Client: The target is a histidine kinase/HSP90-like ATPase domain-containing protein from Planctomycetota.

Target sequence: MSHHWIDPKACQSLAILVETVSCALLTQHSSPICVEVDVEPELPVPGDGEKIADLVRNMVGQAIEHMGSKGGELMITAVDSATGVELEIADSGPALEERHTTIPFAAAALGAKVRWQNCPQGGVAATVAFRPQAGASRMAA

Starting nanobody: DVQLQASGGGSVQAGGSLRLSCVASQNNRFFPVAGWYRQVPGSQRERVALILIRIAEYAGSVEGRFTISRDNAKNSIYLQMNNLKPEDSAVYYCRAEWGREYWGQGTQVTVSS

Computed backbone of the complex, before any changes:
Amino acid sequence: MSHHWIDPKACQSLAILVETVSCALLTQHSSPICVEVDVEPELPVPGDGEKIADLVRNMVGQAIEHMGSKGGELMITAVDSATGVELEIADSGPALEERHTTIPFAAAALGAKVRWQNCPQGGVAATVAFRPQAGASRMAA
Amino acid sequence: DVQLQASGGGSVQAGGSLRLSCVASQNNRFFPVAGWYRQVPGSQRERVALILIRIAEYAGSVEGRFTISRDNAKNSIYLQMNNLKPEDSAVYYCRAEWGREYWGQGTQVTVSS
């Protein structure tokens, strides 16, 4: 496993954290997964970096597992709203009724809410709604 | 079985530029981590640049002078090397990871004073 220069637990950009964690997972799997990230580089990590890295690792890991050896497509997006940052991890795997989803411990530790829903075009989206950060969200927006 | 073919090396005077290319033999494959490494005789291979999905990282000695990029449609990664210095002389290797790591055969870069 290759060593990266960026420590996702220490970075300030959510985009960097997401790419670093996701690529580390993807290098460990043989599945043919095409991945896109649409997260503004300026969007700050919305809480404790270690817990957010653990959360992202778990959520992306679940998406990869559900796509299986066939692989598919993985799309990661985030928006910053008045109610906090929302991170969405969408995969092209089986419908929600055919999978087992698990809420990561890190989500509870962050006070973040996680839900899954079927995508109209097929696949499943996991949405993580982070708590608004005192002062941080106002300054980042 | 994936094979990487590196090219674009050569001789150039200090201050010059070169563009390295690395083409993977299997089309329509996404490599989540790709990069360039270099080695001078008697030294360990050092990482020069790394590219993830959109984000690139560089060794401090080349930052601002080198740019890594990829073209997934051509199954290629590139290293644009500007303002070359004699200490950049090395064999440059491309590397890609997908389930396992793959290395190119290397291309020699020689920068004269």
């Amino acid at each position: 496993m290759s060593h990266h220069w960026i420590d996702p637990k220490a970075c300030q950009s959510l985009a960097i954290l997401v790419e670093t964690v996701s690529c580390a997972l993807l290098t460990q799997h043989s599945s043919p997964i095409c991945v896109e990230v649409d997260v503004e580089p300026e969007l700050p990590v919305p809480g404790d970096g270690e817990k957010i890295a653990d959360l992202v690792r778990n959520m992306v890991g679940q998406a990869i597992e559900h796509m299986g050896s066939k692989g598919g497509e993985l799309m990661i997006t985030a928006v910053d709203s008045a109610t906090g940052v929302e991170l969405e991890i969408a995969d092209s795997g089986p419908a929600l009724e055919e999978r087992h989803t698990t809420i990561p411990f890190a989500a509870a530790a962050l006070g973040a809410k996680v839900r899954w829903q079927n995508c109209p075009q097929g696949g499943v989206a996991a949405t993580v709604a982070f708590r608004p950060q005192a002062g941080a969200s106002r300054m980042a927006a | 079985d994936v094979q990487l073919q590196a090219s674009g090396g050569g001789s150039v005077q200090a201050g010059g530029s070169l563009r390295l290319s690395c083409v993977a033999s299997q089309n329509n494959r996404f490599f989540p981590v790709a990069g360039w490494y270099r080695q001078v005789p008697g030294s360990q291979r050092e990482r020069v640049a790394l590219i993830l999905i959109r984000i690139a990282e560089y060794a401090g000695s080349v930052e601002g002078r080198f740019t890594i990029s990829r073209d997934n449609a051509k199954n290629s990664i590139y290293l644009q090397m500007n303002n070359l210095k004699p200490e950049d002389s090395a064999v440059y290797y491309c590397r890609a990871e997908w389930g396992r790591e793959y290395w190119g055969q290397g291309t020699q870069v020689t920068v004269s004073s």

Consultant: Every structure and binding effect here is predicted, not measured.

Client: Numbering each chain sequentially, would I regret ordering the nanobody's R to K at position 29?

Consultant: Not really; predicted binding is about unchanged. Neither side chain makes steady target contact from this CDR1 position.

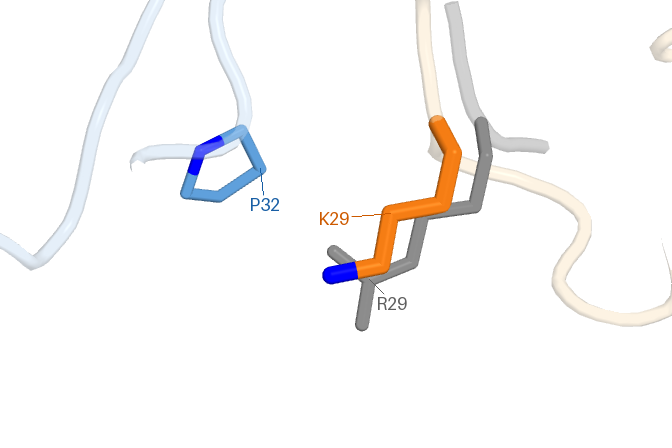
R to K at position 29 near target P32, with the old side chain gray, the new orange and target residues blue. Throughout, dashed lines are the polar contacts of just the one model drawn; the text goes by what most predictions agree on, which may be fewer bonds.

Client: I'm curious whether P to M at position 32 with L to V at 52 holds the target more firmly.

Consultant: No, far less firmly, as modelled. Binder P32 in CDR1 rests on target C23, L26 and T27, and L52 in CDR2 on target E19 and C23. The mutant has no reliable pose; either swap could spoil the fit against this helix.

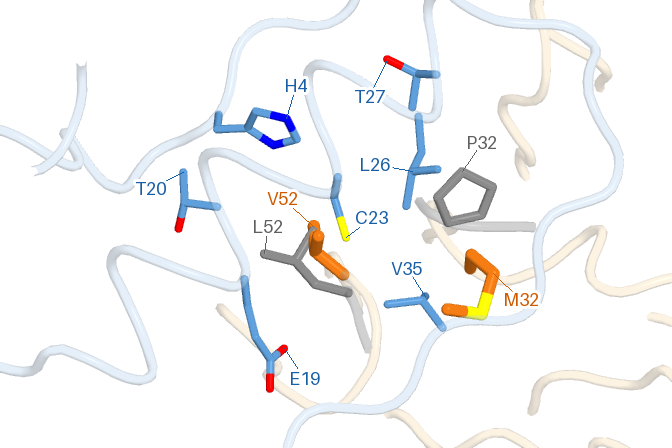
P to M at 32 and L to V at 52, overlaid on the incumbent's pose around target C23.

Client: Is binding enhanced by E to K at position 97?

Consultant: No, it's predicted to diminish. This CDR3 glutamate lies against target T27. Lysine's placement is uncertain, but its opposite charge or longer reach may be unwelcome.

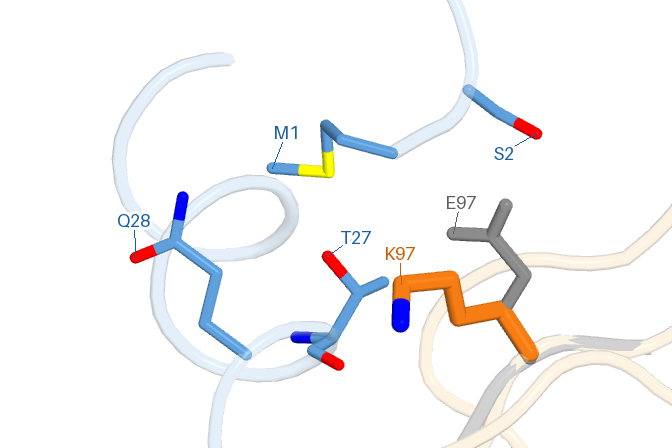
E to K at 97, overlaid on the incumbent's pose near target T27 and Q28.

Client: Would I regret I to N at position 53?

Consultant: Probably; predicted binding gets far worse. The CDR2 isoleucine packs against target E19, C23, V35 and V37, while its backbone hydrogen-bonds to E19. No dependable pose emerges with asparagine, which likely suits this largely nonpolar patch poorly.

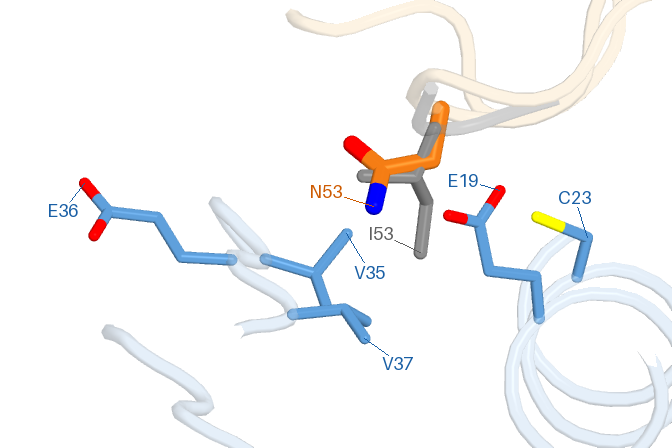
I to N at 53, overlaid on the incumbent's pose near target E19, C23, V35 and V37.

Client: Does E to Y at position 57 with Y to P at 58 give a firmer hold?

Consultant: No, a weaker one is predicted. In CDR2, E57 contacts target W5 and I6, and Y58 grazes W5. The mutant's pose is unresolved. Tyrosine might crowd the site, or proline distort the backbone.

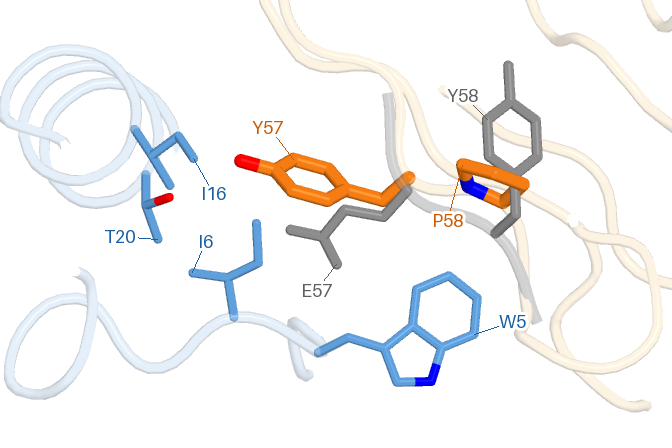
E to Y at 57 and Y to P at 58, overlaid on the incumbent's pose near target W5 and I6.

Client: Is binding enhanced by I to A at position 55 with R to K at 100?

Consultant: No, it's essentially unaltered in the prediction. Alanine gives up CDR2 packing on target I16 and E19 but keeps the backbone hydrogen bond to E19, which may matter more. Position 100, in CDR3, has no steady contact either way.

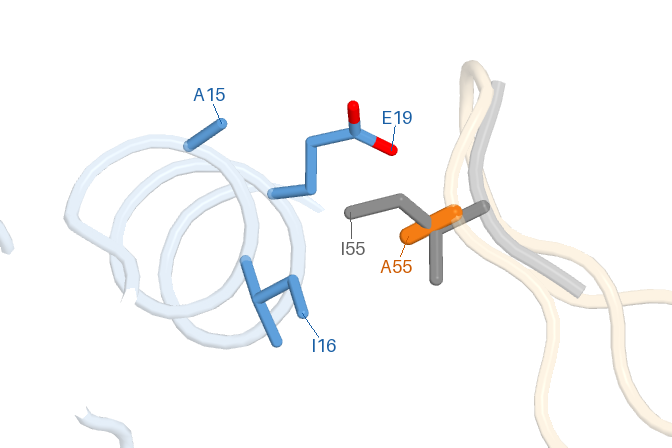
I to A at 55 beside target A15, I16 and E19.

Client: Is R to Y at position 54 an order I'd regret?

Consultant: Probably; expect far worse binding. This CDR2 arginine forms a salt bridge and a backbone hydrogen bond with target E19, touches V37 and bonds to V39's backbone. Tyrosine yields no trustworthy pose, perhaps because it lacks the charge and flexible reach.

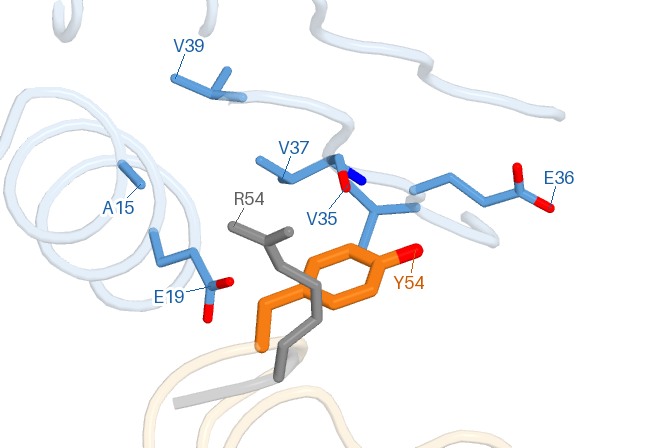
R to Y at 54, overlaid on the incumbent's pose near target E19, V37 and V39.

Client: I'd like to know whether R to G at position 29 tightens binding.

Consultant: No, it's modelled as about equally firm. Neither residue steadily engages the target, so the side chain seems dispensable.

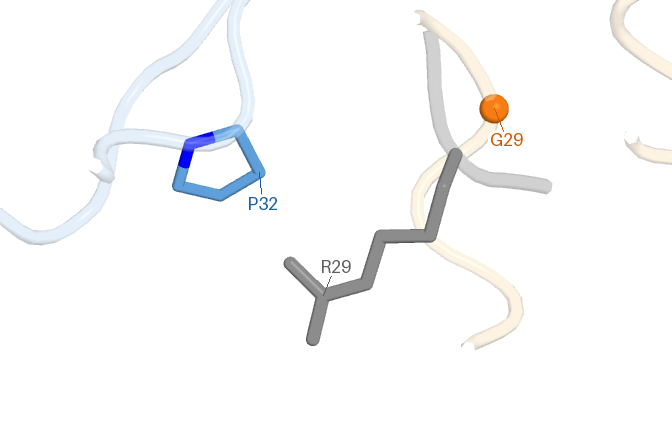
R to G at 29 near target P32.

Client: Do E to Q at position 57 and W to R at 98 enhance binding?

Consultant: Yes, predicted binding is enhanced, making this the incumbent. Glutamine keeps the contacts with target W5 and I6. In CDR3, arginine retains tryptophan's contact with target S30 and hydrogen bond to S31's backbone, but loses packing on S31 and P32. That doesn't explain the gain, and neither swap can be credited alone.

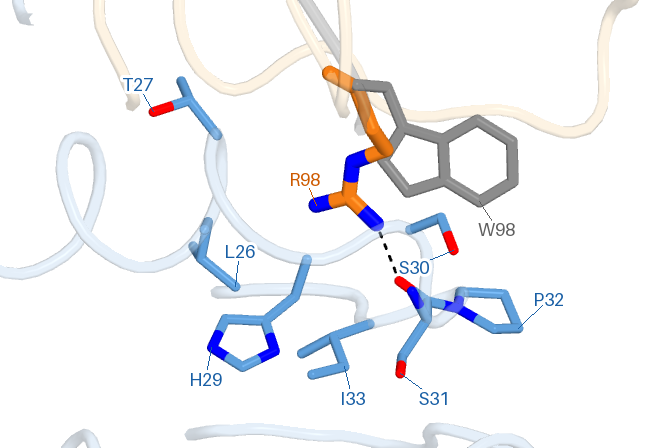
W to R at 98 beside target S30, S31 and P32.

Client: Would I regret adding I to G at position 53?

Consultant: Probably; computed binding is far worse, with no convincing pose. Glycine removes the side chain covering target E19, C23 and V35. Together with the asparagine result, this suggests a need for nonpolar bulk.

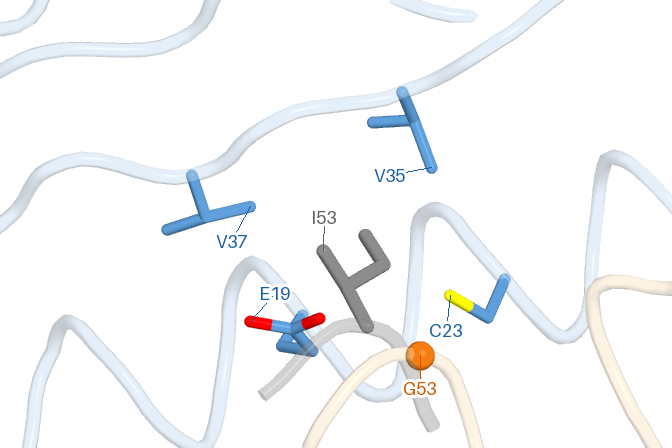
I to G at 53, overlaid on the incumbent's pose near target E19, C23 and V35.

Client: Does I to V at position 55 bind more firmly than the incumbent?

Consultant: No, about as firmly, by prediction. Valine is one carbon smaller but preserves the packing on target I16 and E19 and the backbone bond.

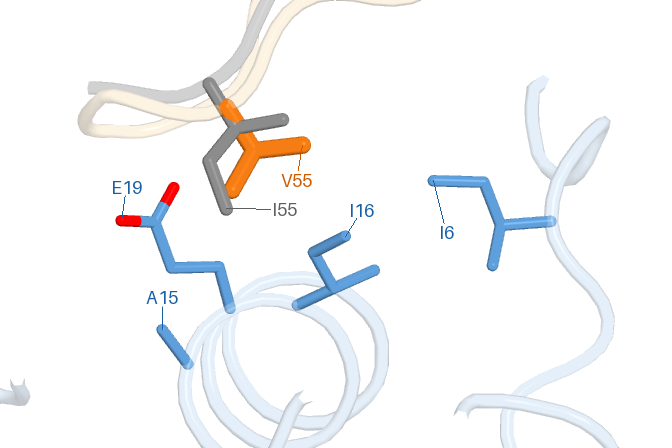
I to V at 55 beside target I16 and E19.

Client: Is binding enhanced by I to P at position 55 with E to D at 101?

Consultant: No, it's predicted to fall sharply, leaving the pose uncertain. Proline lacks the backbone NH that presumably bonds to target E19, which would explain why alanine and valine are tolerated. Binder E101 in CDR3 has no steady contact, though its swap could contribute.

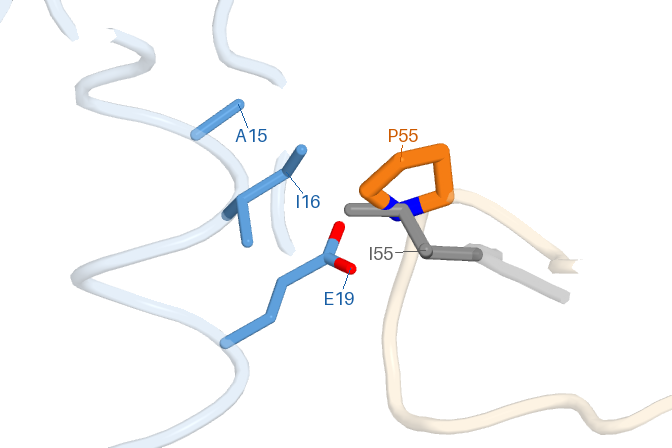
I to P at 55, overlaid on the incumbent's pose near target I16 and E19.

Client: Would I regret F to Y at position 30?

Consultant: No, it improves predicted binding and becomes the incumbent. The CDR1 phenylalanine only brushes target I33 and V35, whereas tyrosine settles against target P32, I33 and C34. That fuller aromatic contact may outweigh binder Q57 losing touch with target W5.

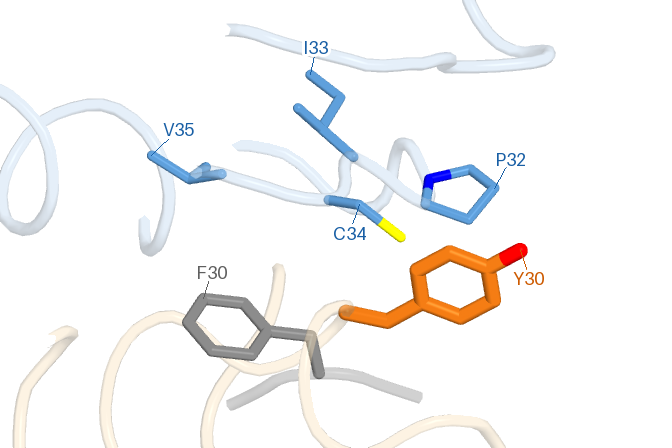
F to Y at 30 beside target P32, I33, C34 and V35.

Client: I'm curious whether N to L at position 28 firms up the hold.

Consultant: Yes, the modelled hold is firmer, so it's carried forward. Neither residue steadily touches the target, so the effect may be indirect, through CDR1's shape. Elsewhere, framework R47 gains a hydrogen bond to target H3's backbone, and Q57 regains target W5.

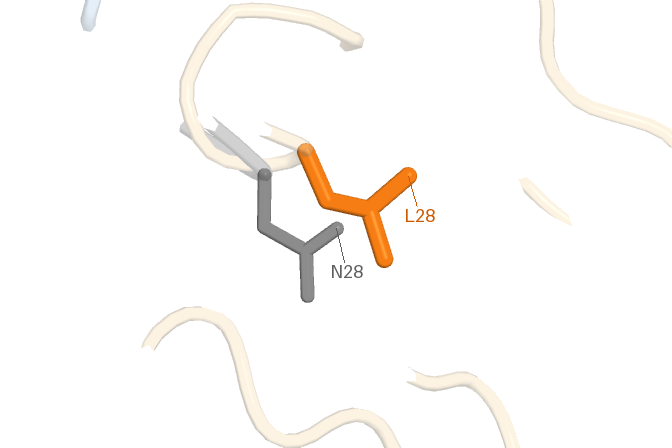
N to L at 28, with no target residue close enough to draw.

Client: Does I to V at position 55 with E to D at 97 enhance binding?

Consultant: No, the prediction is essentially unaltered, so the incumbent stays. Both shorter residues keep their contacts, aspartate on target T27. Binder Q57 gains a bond to target I6's backbone, and contact with target V37 passes from R54 to I53.

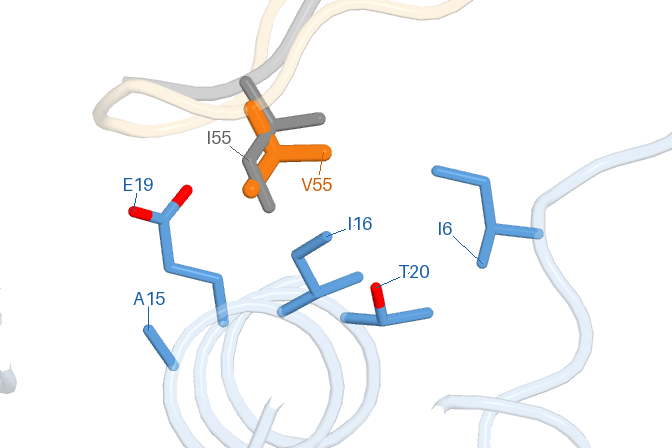
I to V at 55 near target I6, I16 and E19.

Client: Would I regret I to V at position 55 with G to K at 99?

Consultant: Not really; predicted binding is about unchanged, and neither swap is kept. Valine again preserves its contacts. In CDR3, glycine's backbone bonds to target T27 and H29 give way to lysine packing on H29 and S30, while binder P32 loses T27. These changes may offset each other.

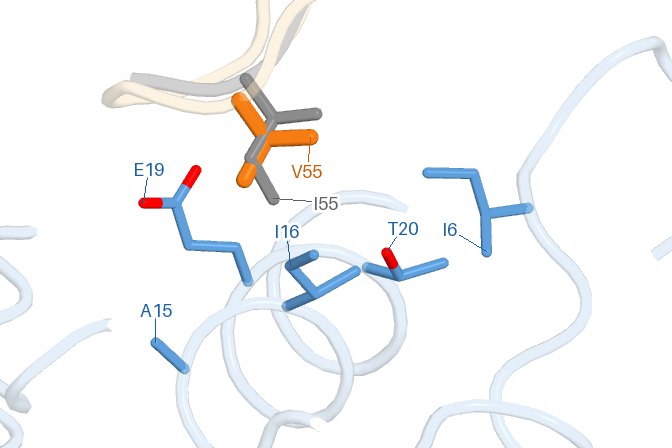
I to V at 55 among target A15, I16, E19 and T20.

Client: Is the hold firmer with Y to W at position 58, E to D at 97, G to K at 99 and R to G at 100?

Consultant: Yes, it's predicted to be firmer, and all four are kept. Tryptophan rests on target H4, where tyrosine only skimmed W5. Lysine retains the backbone bond to target T27, loses that to H29, and lies along Q28, H29 and S30. Aspartate still contacts T27, which position 100 still only grazes.

Elsewhere, binder L52 gains target T20 and Q57 bonds to I6's backbone, while R29 loses target C34, R47 its H3 bond and R54 its E19 salt bridge. Broader packing may compensate, but no single swap can take the credit.

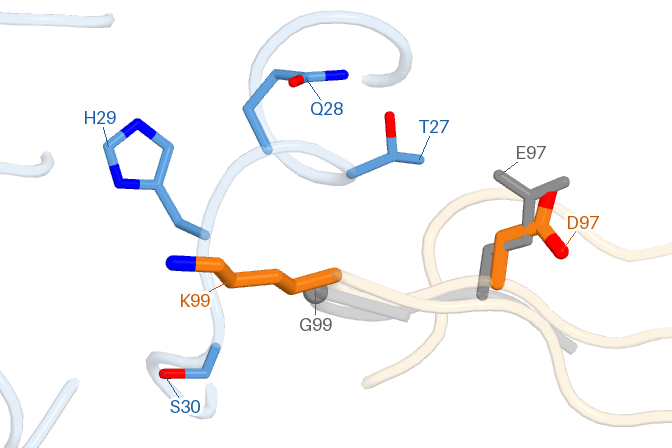
G to K at 99 and E to D at 97 beside target T27, Q28, H29 and S30.

Client: Which design is best overall?

Consultant: That last mutant, predicted to bind far better than the start, with a confidently modelled interface.

Its sequence: DVQLQASGGGSVQAGGSLRLSCVASQNLRYFPVAGWYRQVPGSQRERVALILIRIAQWAGSVEGRFTISRDNAKNSIYLQMNNLKPEDSAVYYCRADRKGEYWGQGTQVTVSS

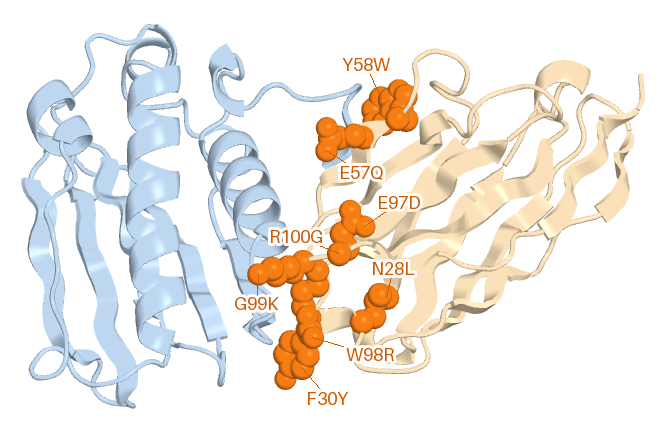
The final complex, target pale blue and binder pale orange, with side chains that differ from the start as orange spheres.

Client: What does this target want from a binder?

Consultant: The predictions favor nonpolar cover for the target helix around C23, from binder P32, V33, L52 and especially I53, plus backbone bonds from positions 53 to 55 to target E19. They prefer arginine to tyrosine at 54, although its salt bridge doesn't persist. Position 55 accepts alanine, valine or isoleucine, and 29 is permissive.

At the edges, they favor tyrosine at 30 against target P32 to C34, and leucine at 28. Supported only in combination are binder Q57 and W58 against target H4 to I6, and D97, R98 and K99 along target T27 to S30, with G100 alongside.

Avoid asparagine or glycine at 53, tyrosine at 54, lysine at 97 and probably proline at 55. The predictions also disfavor pairing M32 with V52, or Y57 with P58.